Our target is the acyl carrier protein of citrate lyase from Nitrobacter. The site of interest is a patch of helices and loops where nonpolar side chains and exposed backbone lie among charged groups.

Here is the target sequence: MSTWTLVARPEGDGIAADLTIDGGSPLTLGRVEIERLEAALENALAGVDDMYSRISCVNAGNQIVVSVDKITVAALRYDKADLMCSQLKELLAGQGTEFIG

And here is our starting point, a helical minibinder of 63 residues: MRSLIEQLDEEFNEVFREAKEAIQLIQQAGSSPESDELIEQIRAFIRAYRAEYRARRRALEAQ

Here is the predicted structure of the unmutated complex.
């Protein structure tokens, strides 16, 4: 069962985030990568595996497998994947800077 | 013993697991315009269910 922290910070004129899964090394995501992860989670939750970028989300039958550069970084039950997707949407909308999952 | 939120989250996971299985079975039976439409109906149900789940979860969190 994966847990995470997602912490937004300003970066230049935009936004970046540090995603730390299971106490591992932070994944630093620029705005484009935040958008791609949100979209990939949304697509996987809709039943469409998303492997378009270095960030991918695949519905493995009972959980969403999140990979970065072809390395699995999380295996999320559907409710956790939905939560992460929602947190990324809130972050992109400027509606929070620190999230836990 | 599980809280109401935990019960709701487990229900969510079960619904998605069942939906994925249903889509896989339809796909295994072969591709056709009819099977593609049925799959899209399941995906539309999932989108609606996610919205209801979020509303229910928010209501429970506010209690």
């Amino acid at each position: 069962m994966s847990t995470w922290t997602l912490v937004a910070r300003p970066e230049g004129d935009g936004i970046a985030a540090d995603l730390t899964i299971d106490g591992g090394s932070p994944l630093t995501l620029g705005r484009v990568e935040i958008e791609r992860l949100e979209a990939a989670l949304e697509n996987a939750l809709a039943g469409v595996d998303d492997m378009y970028s270095r960030i991918s989300c695949v519905n493995a039958g009972n959980q969403i497998v999140v990979s970065v550069d072809k390395i699995t970084v999380a295996a999320l039950r559907y409710d956790k994947a939905d939560l992460m997707c929602s947190q990324l949407k809130e972050l992109l909308a400027g509606q929070g800077t620190e999230f836990i999952g | 013993m599980r809280s109401l939120i935990e019960q709701l989250d487990e229900e969510f996971n079960e619904v998605f697991r069942e939906a994925k299985e249903a889509i896989q079975l339809i796909q295994q039976a072969g591709s056709s315009p009819e099977s593609d439409e049925l799959i899209e109906q399941i995906r539309a149900f999932i989108r609606a269910y996610r919205a209801e789940y979020r509303a229910r979860r928010r209501a429970l969190e506010a209690q």

Nothing here comes from a binding experiment; every structure and every effect is computed.

The binder initially uses two helices. From the first, D9, F12, N13 and F16 lie along the target's R77, Y78 and D79, while K20 reaches toward N59. From the second, R43 hydrogen-bonds to the target backbone at A46 and G47, R50 forms salt bridges with E42 and D82, and R54 also pairs with D82. Each mutant carries swaps in the binder and is compared with the best design so far, the baseline.

We begin with A19->K/Y53->H, and the predicted effect is positive. Position 19, on the first helix, has no stable target contact before or after. On the second helix, Y53 grazes the target's D79 and D82, and histidine grazes only D79. Elsewhere, binder K20 gains a hydrogen bond to N59 and contact with Y78, and R50 settles against D82, while F12 leaves D82 and R43 loses its bond to G47. The benefit may be indirect, and we cannot credit either swap alone. Both enter the baseline.

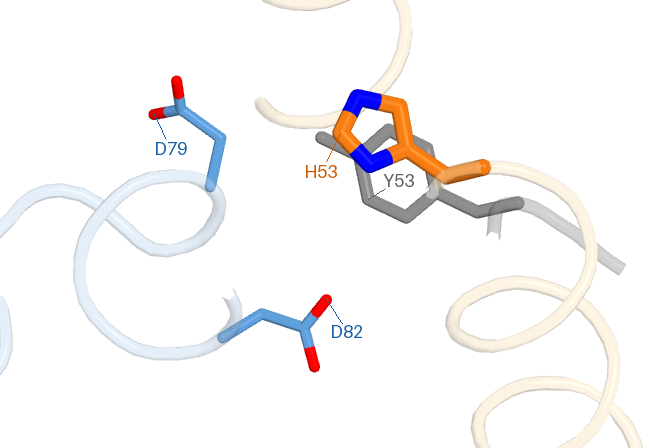
Y53->H is shown near target D79 and D82, with the old side chain gray, the new one orange and target residues blue. Here and below, any dashes link polar atoms that lie close in one sampled model; the text follows the consensus of the predictions, so the two can differ.

With F12->L, predicted affinity is much lower. Phenylalanine rests against the target's Y78 and D79, whereas leucine reaches only D79. Binder K20 also loses its packing against Y78, as does R50 against D82. The broad aromatic ring probably fits this arrangement better, and F12 stays.

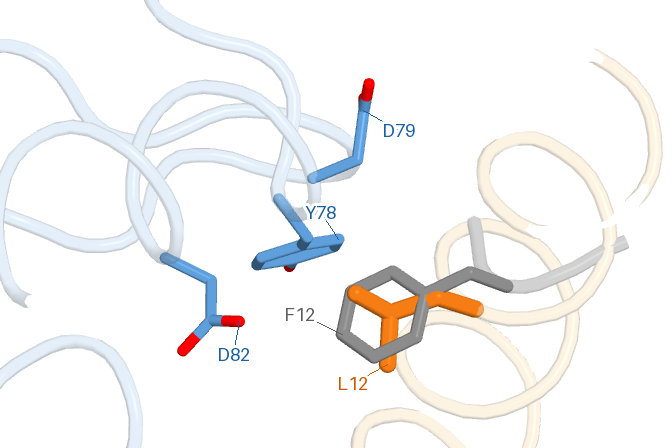
F12->L is shown beside target Y78, D79 and D82.

N13->R is predicted to be very damaging. The asparagine lies against the target's R77 and D79, hydrogen-bonding to the backbone of Y78 and D79 and to the D79 side chain. With arginine, the binder has no reliable placement. A long, charged side chain presumably cannot reproduce the close geometry of that small amide.

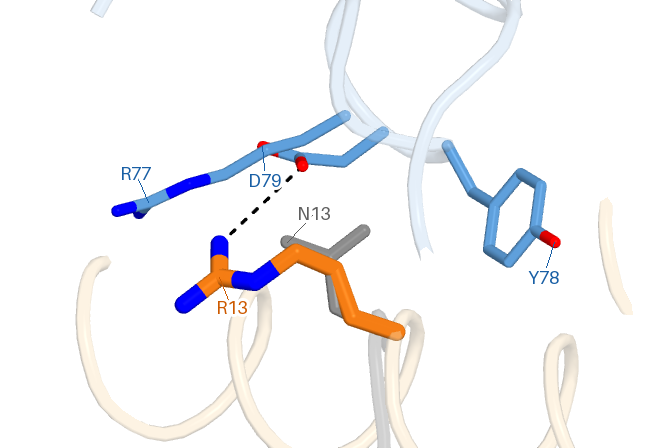
N13->R appears with target R77, Y78 and D79.

On the second helix, R50->Q makes the modelled interaction far weaker. Arginine bridges the target's E42 and D82 and leans on L45; with glutamine, no dependable pose emerges. Glutamine is shorter and neutral, so losing the salt bridges is a likely cause.

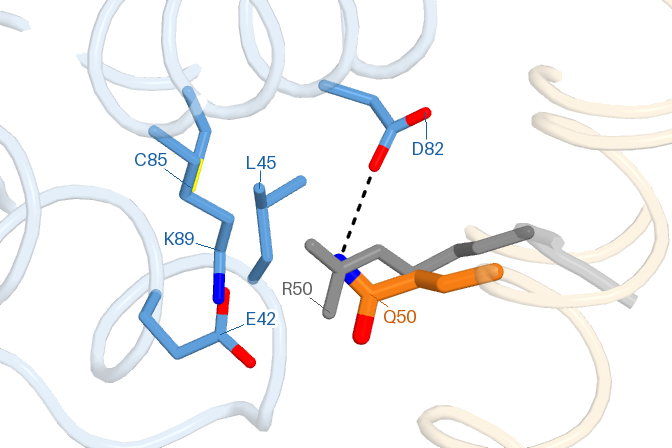
R50->Q is drawn among target E42, L45, D82, C85 and K89.

D9->E is predicted to destabilize the complex greatly. Both acids sit against the target's D79, negative charge beside negative charge, and the only new contact is between binder F12 and target D82. The contacts do not explain why one extra methylene costs so much.

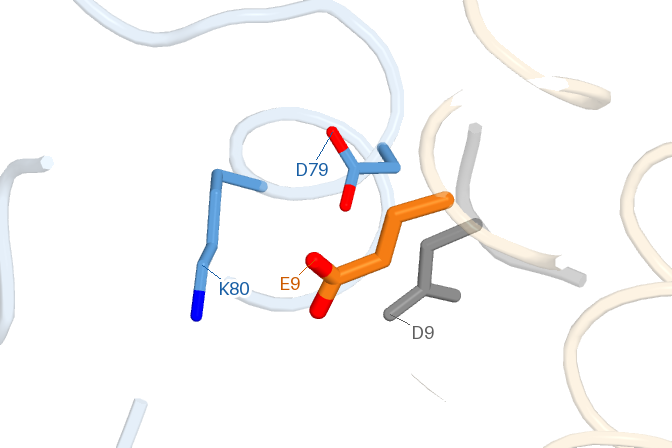
D9->E is shown next to target D79 and K80.

For R50->H/R54->H, the predicted effect is strongly negative. These arginines supply the salt bridges to the target's E42 and D82, and the mutant cannot be placed with confidence. Histidine, short and mostly uncharged, seems a poor partner for these acids, though this mutant cannot separate the two swaps.

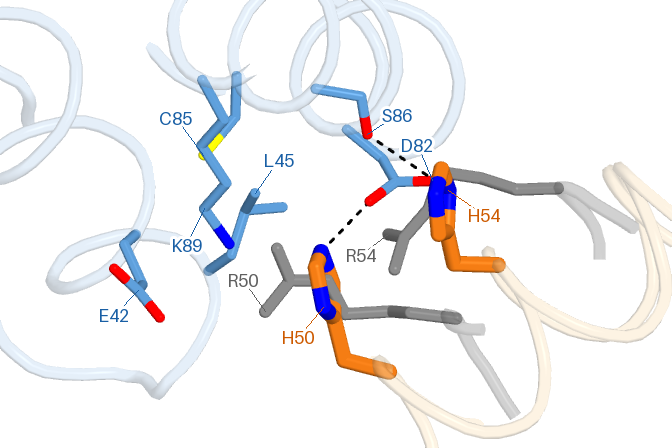
R50->H/R54->H appears with target E42, L45, D82, C85, S86 and K89.

Back on the first helix, R17->M is predicted to be advantageous. In the baseline, arginine touches just the target's N62; methionine touches G61, N62 and Y78. A flexible nonpolar chain may settle better beside the tyrosine, and it removes a positive charge that sat near target R77 in the starting design. We carry M17 forward.

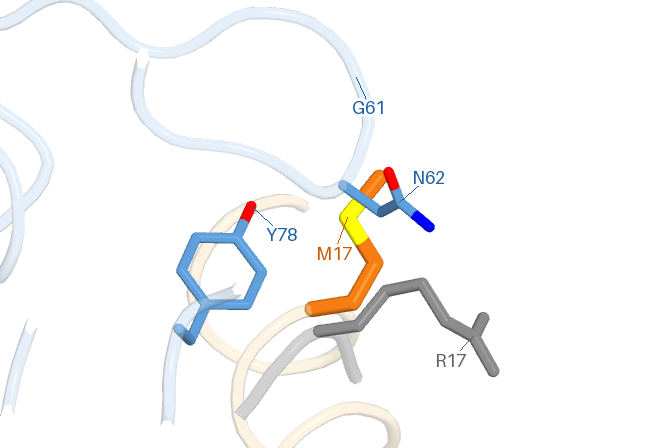
R17->M is shown with target G61, N62 and Y78.

With N13->H, the modelled interaction gets much weaker. Asparagine's hydrogen bonds to the target's Y78 and D79 give way to an uncertain pose. Histidine can also donate and accept hydrogen bonds, but in these surroundings its bulkier ring may not line them up.

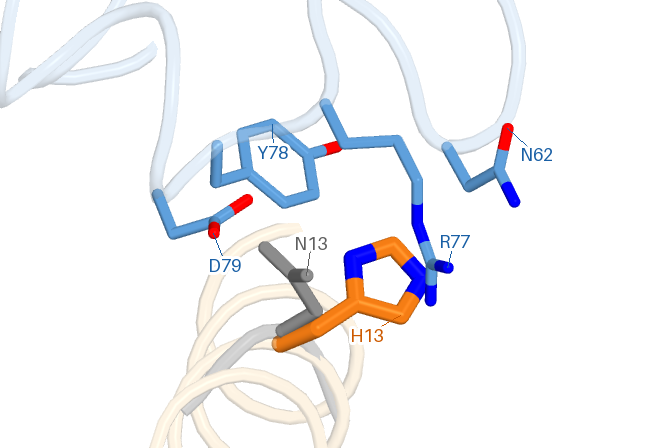
N13->H is laid onto the earlier design's pose, beside target N62, R77, Y78 and D79.

Predicted affinity for R54->H alone is far lower. Histidine still touches the target's D82 and hydrogen-bonds to it, and binder F12 gains contact there too, but the salt bridge is gone. This suggests that D82 needs a charged partner at this position.

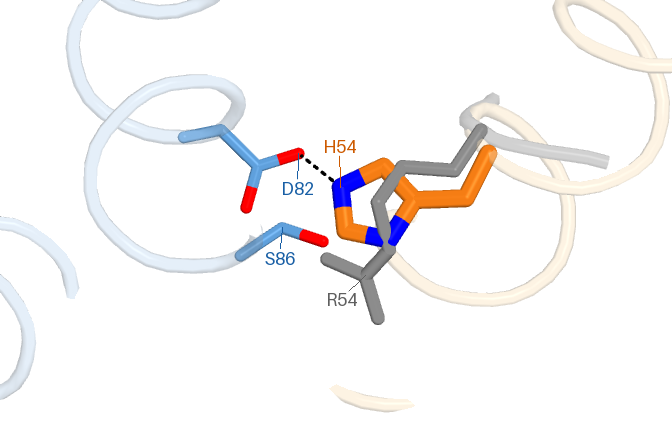
R54->H is drawn beside target D82 and S86.

K20->L is predicted to stabilize the complex. In this baseline, the first-helix lysine touches the target's N59 and Y78 and hydrogen-bonds to Y78. Leucine keeps only the packing against Y78, and binder M17 loses touch with G61. Why would fewer contacts help? Possibly a nonpolar side chain is cheaper to take out of water than a charged one. L20 joins the baseline.

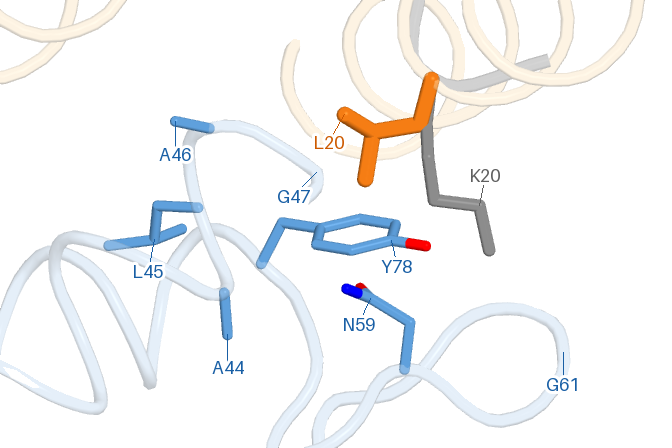
K20->L appears with target residues including L45, N59, G61 and Y78.

D9->N/N13->S has a strongly negative predicted effect. Asparagine at position 9 stays against the target's D79 without the like-charge pairing. Serine at 13 still hydrogen-bonds to D79 but loses the Y78 backbone and the contact with R77. Its shorter reach may be responsible, although neither swap is tested alone.

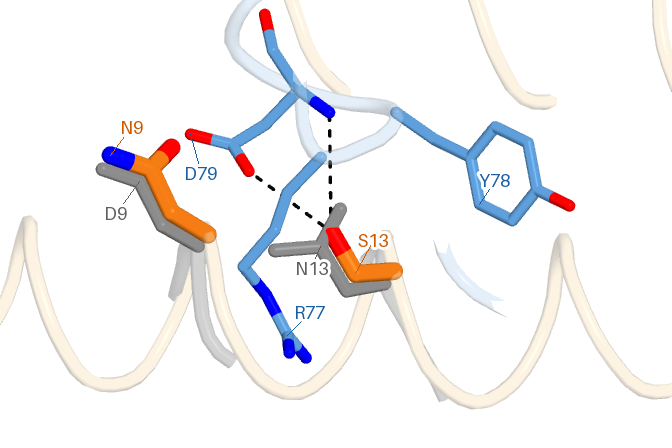
D9->N/N13->S is shown with target R77, Y78 and D79.

I5->V is predicted to be tolerated, with essentially no change. Neither side chain at this early position in the first helix makes lasting contact with the target. Binder M17 slips off target Y78 at no evident cost, and the baseline keeps I5.

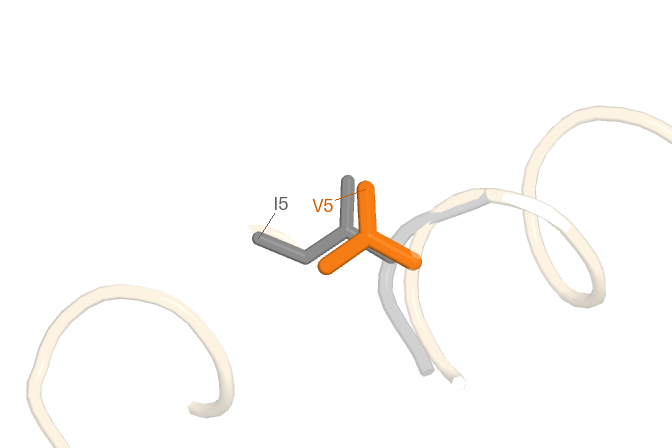
I5->V is shown with no target residue close enough to draw.

With F12->L/N13->H, predicted affinity stays about the same. Leucine trades the target's Y78 for D82 while keeping D79. Histidine lies against R77, Y78 and D79, retaining only the hydrogen bond to the Y78 backbone, and binder R54 loses its salt bridge. Recall that each swap alone is predicted to be very damaging on an earlier baseline. Perhaps the smaller leucine lets histidine fit, a reminder that effects need not add up. The baseline is unchanged.

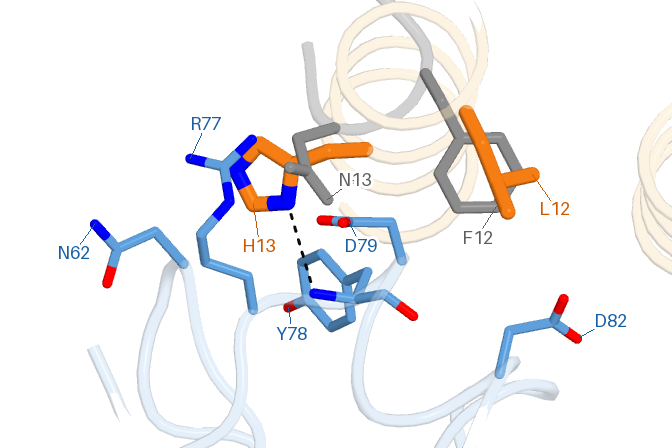
F12->L/N13->H is drawn with target N62, R77, Y78, D79 and D82.

R50->H by itself is predicted to destabilize the complex severely. In place of arginine's bridges to the target's E42 and D82, we get no trustworthy pose, even with R54 present. As with glutamine, the likely shortfall is in charge and reach.

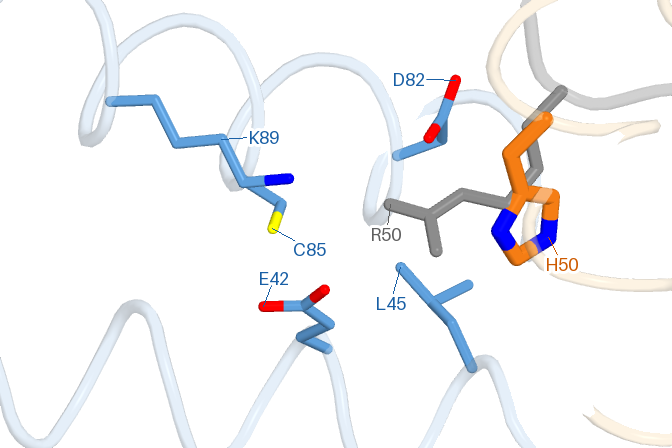
R50->H appears among target E42, L45, D82, C85 and K89.

For I5->V/N13->H, the modelled interaction gets far weaker. Valine remains away from the target. Histidine touches the target's N62, R77 and Y78 and hydrogen-bonds to R77, giving up asparagine's bonds to Y78 and D79. Since I5->V alone is neutral, histidine, here still next to F12, is the probable cause.

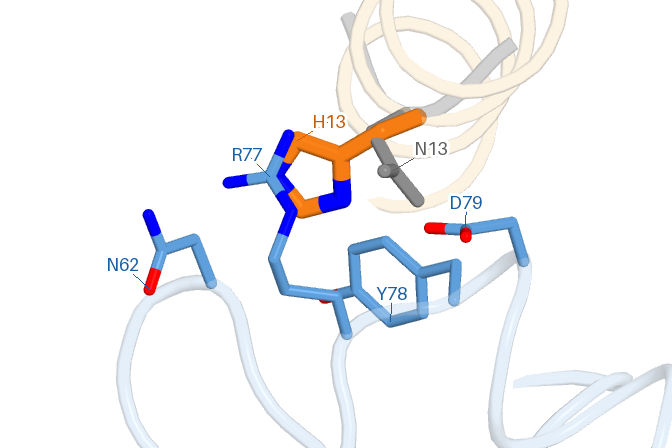
The N13->H swap is shown beside target N62, R77, Y78 and D79.

R54->K leaves predicted affinity roughly unchanged. Lysine gives up arginine's packing against the target's D82, but keeps the salt bridge and adds a hydrogen bond to S86. Set beside histidine, this suggests that positive charge matters more here than exact shape. The baseline retains R54.

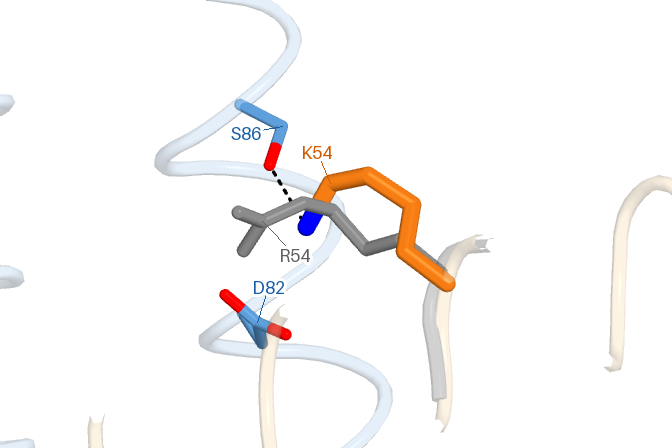
R54->K is drawn with target D82 and S86.

R43->M is predicted to be highly damaging. This second-helix arginine hydrogen-bonds to the target backbone at A46, and with methionine the binder's position becomes uncertain. Methionine has length but no side-chain donor, which may account for the loss.

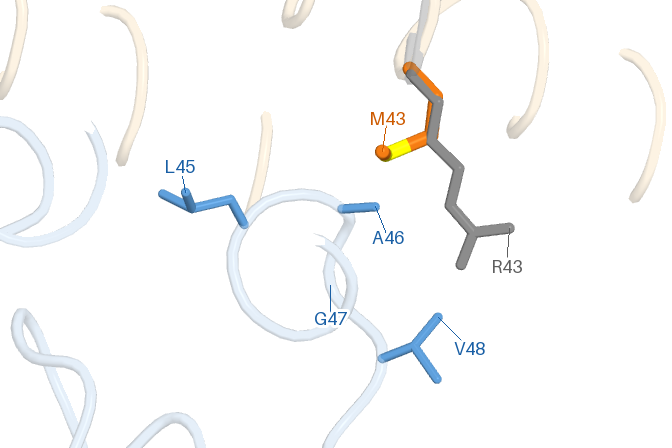
R43->M is laid onto the earlier design's pose, near target L45, A46, G47 and V48.

With R43->E, predicted affinity is much lower, and again no reliable pose emerges. Glutamate is polar, but it cannot replace arginine as a donor to the target's A46, and backbone oxygens may repel it.

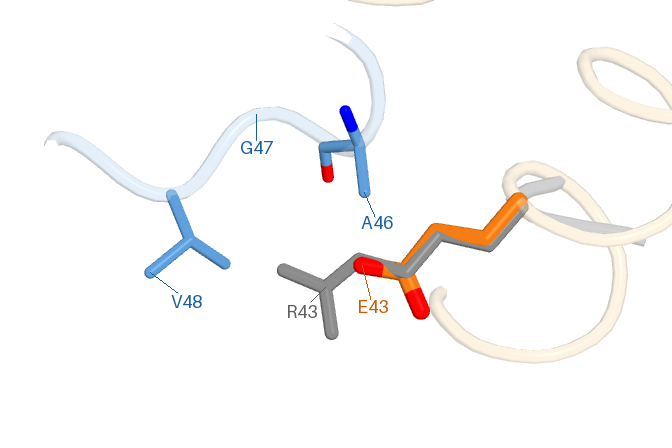
R43->E is laid onto the earlier design's pose, near target A46, G47 and V48.

The best design therefore carries A19->K/Y53->H, R17->M and K20->L. Its predicted affinity is far higher than at the start, and its interface is modelled with confidence.

Here is its sequence: MRSLIEQLDEEFNEVFMEKLEAIQLIQQAGSSPESDELIEQIRAFIRAYRAEHRARRRALEAQ

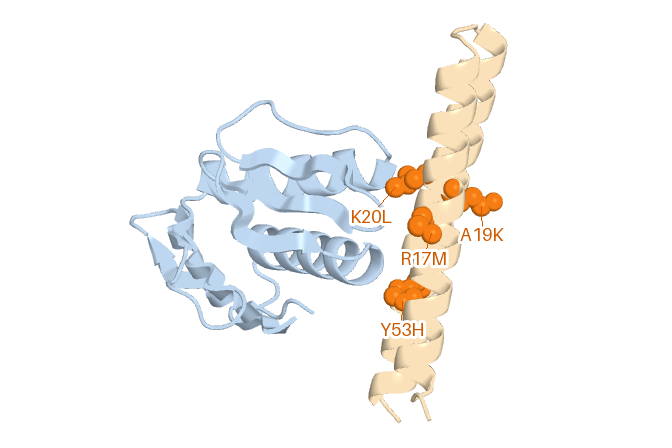
The whole final complex is shown with the target pale blue, the binder pale orange and the side chains that differ from the start as orange spheres.

So what does this target want from a binder? On the first helix, the predictions favor asparagine at 13 to hydrogen-bond with the target's Y78 and D79, and nonpolar side chains around Y78: phenylalanine at 12, methionine at 17 and leucine at 20. Binder F16 sits there too, though no mutant tests it. At 9 they prefer aspartate to glutamate, for unclear reasons. On the second helix, they favor arginine at 43 as a donor to the target's A46 backbone, arginine at 50 to span E42 and D82, and arginine or lysine at 54 to pair with D82. Binder K19 and H53 are favored as a pair, with little direct contact.

The predictions argue against giving up the positive side chains at 43, 50 or 54, and against changing F12 or N13 on its own; even the tolerated leucine and histidine pair brings no computed gain.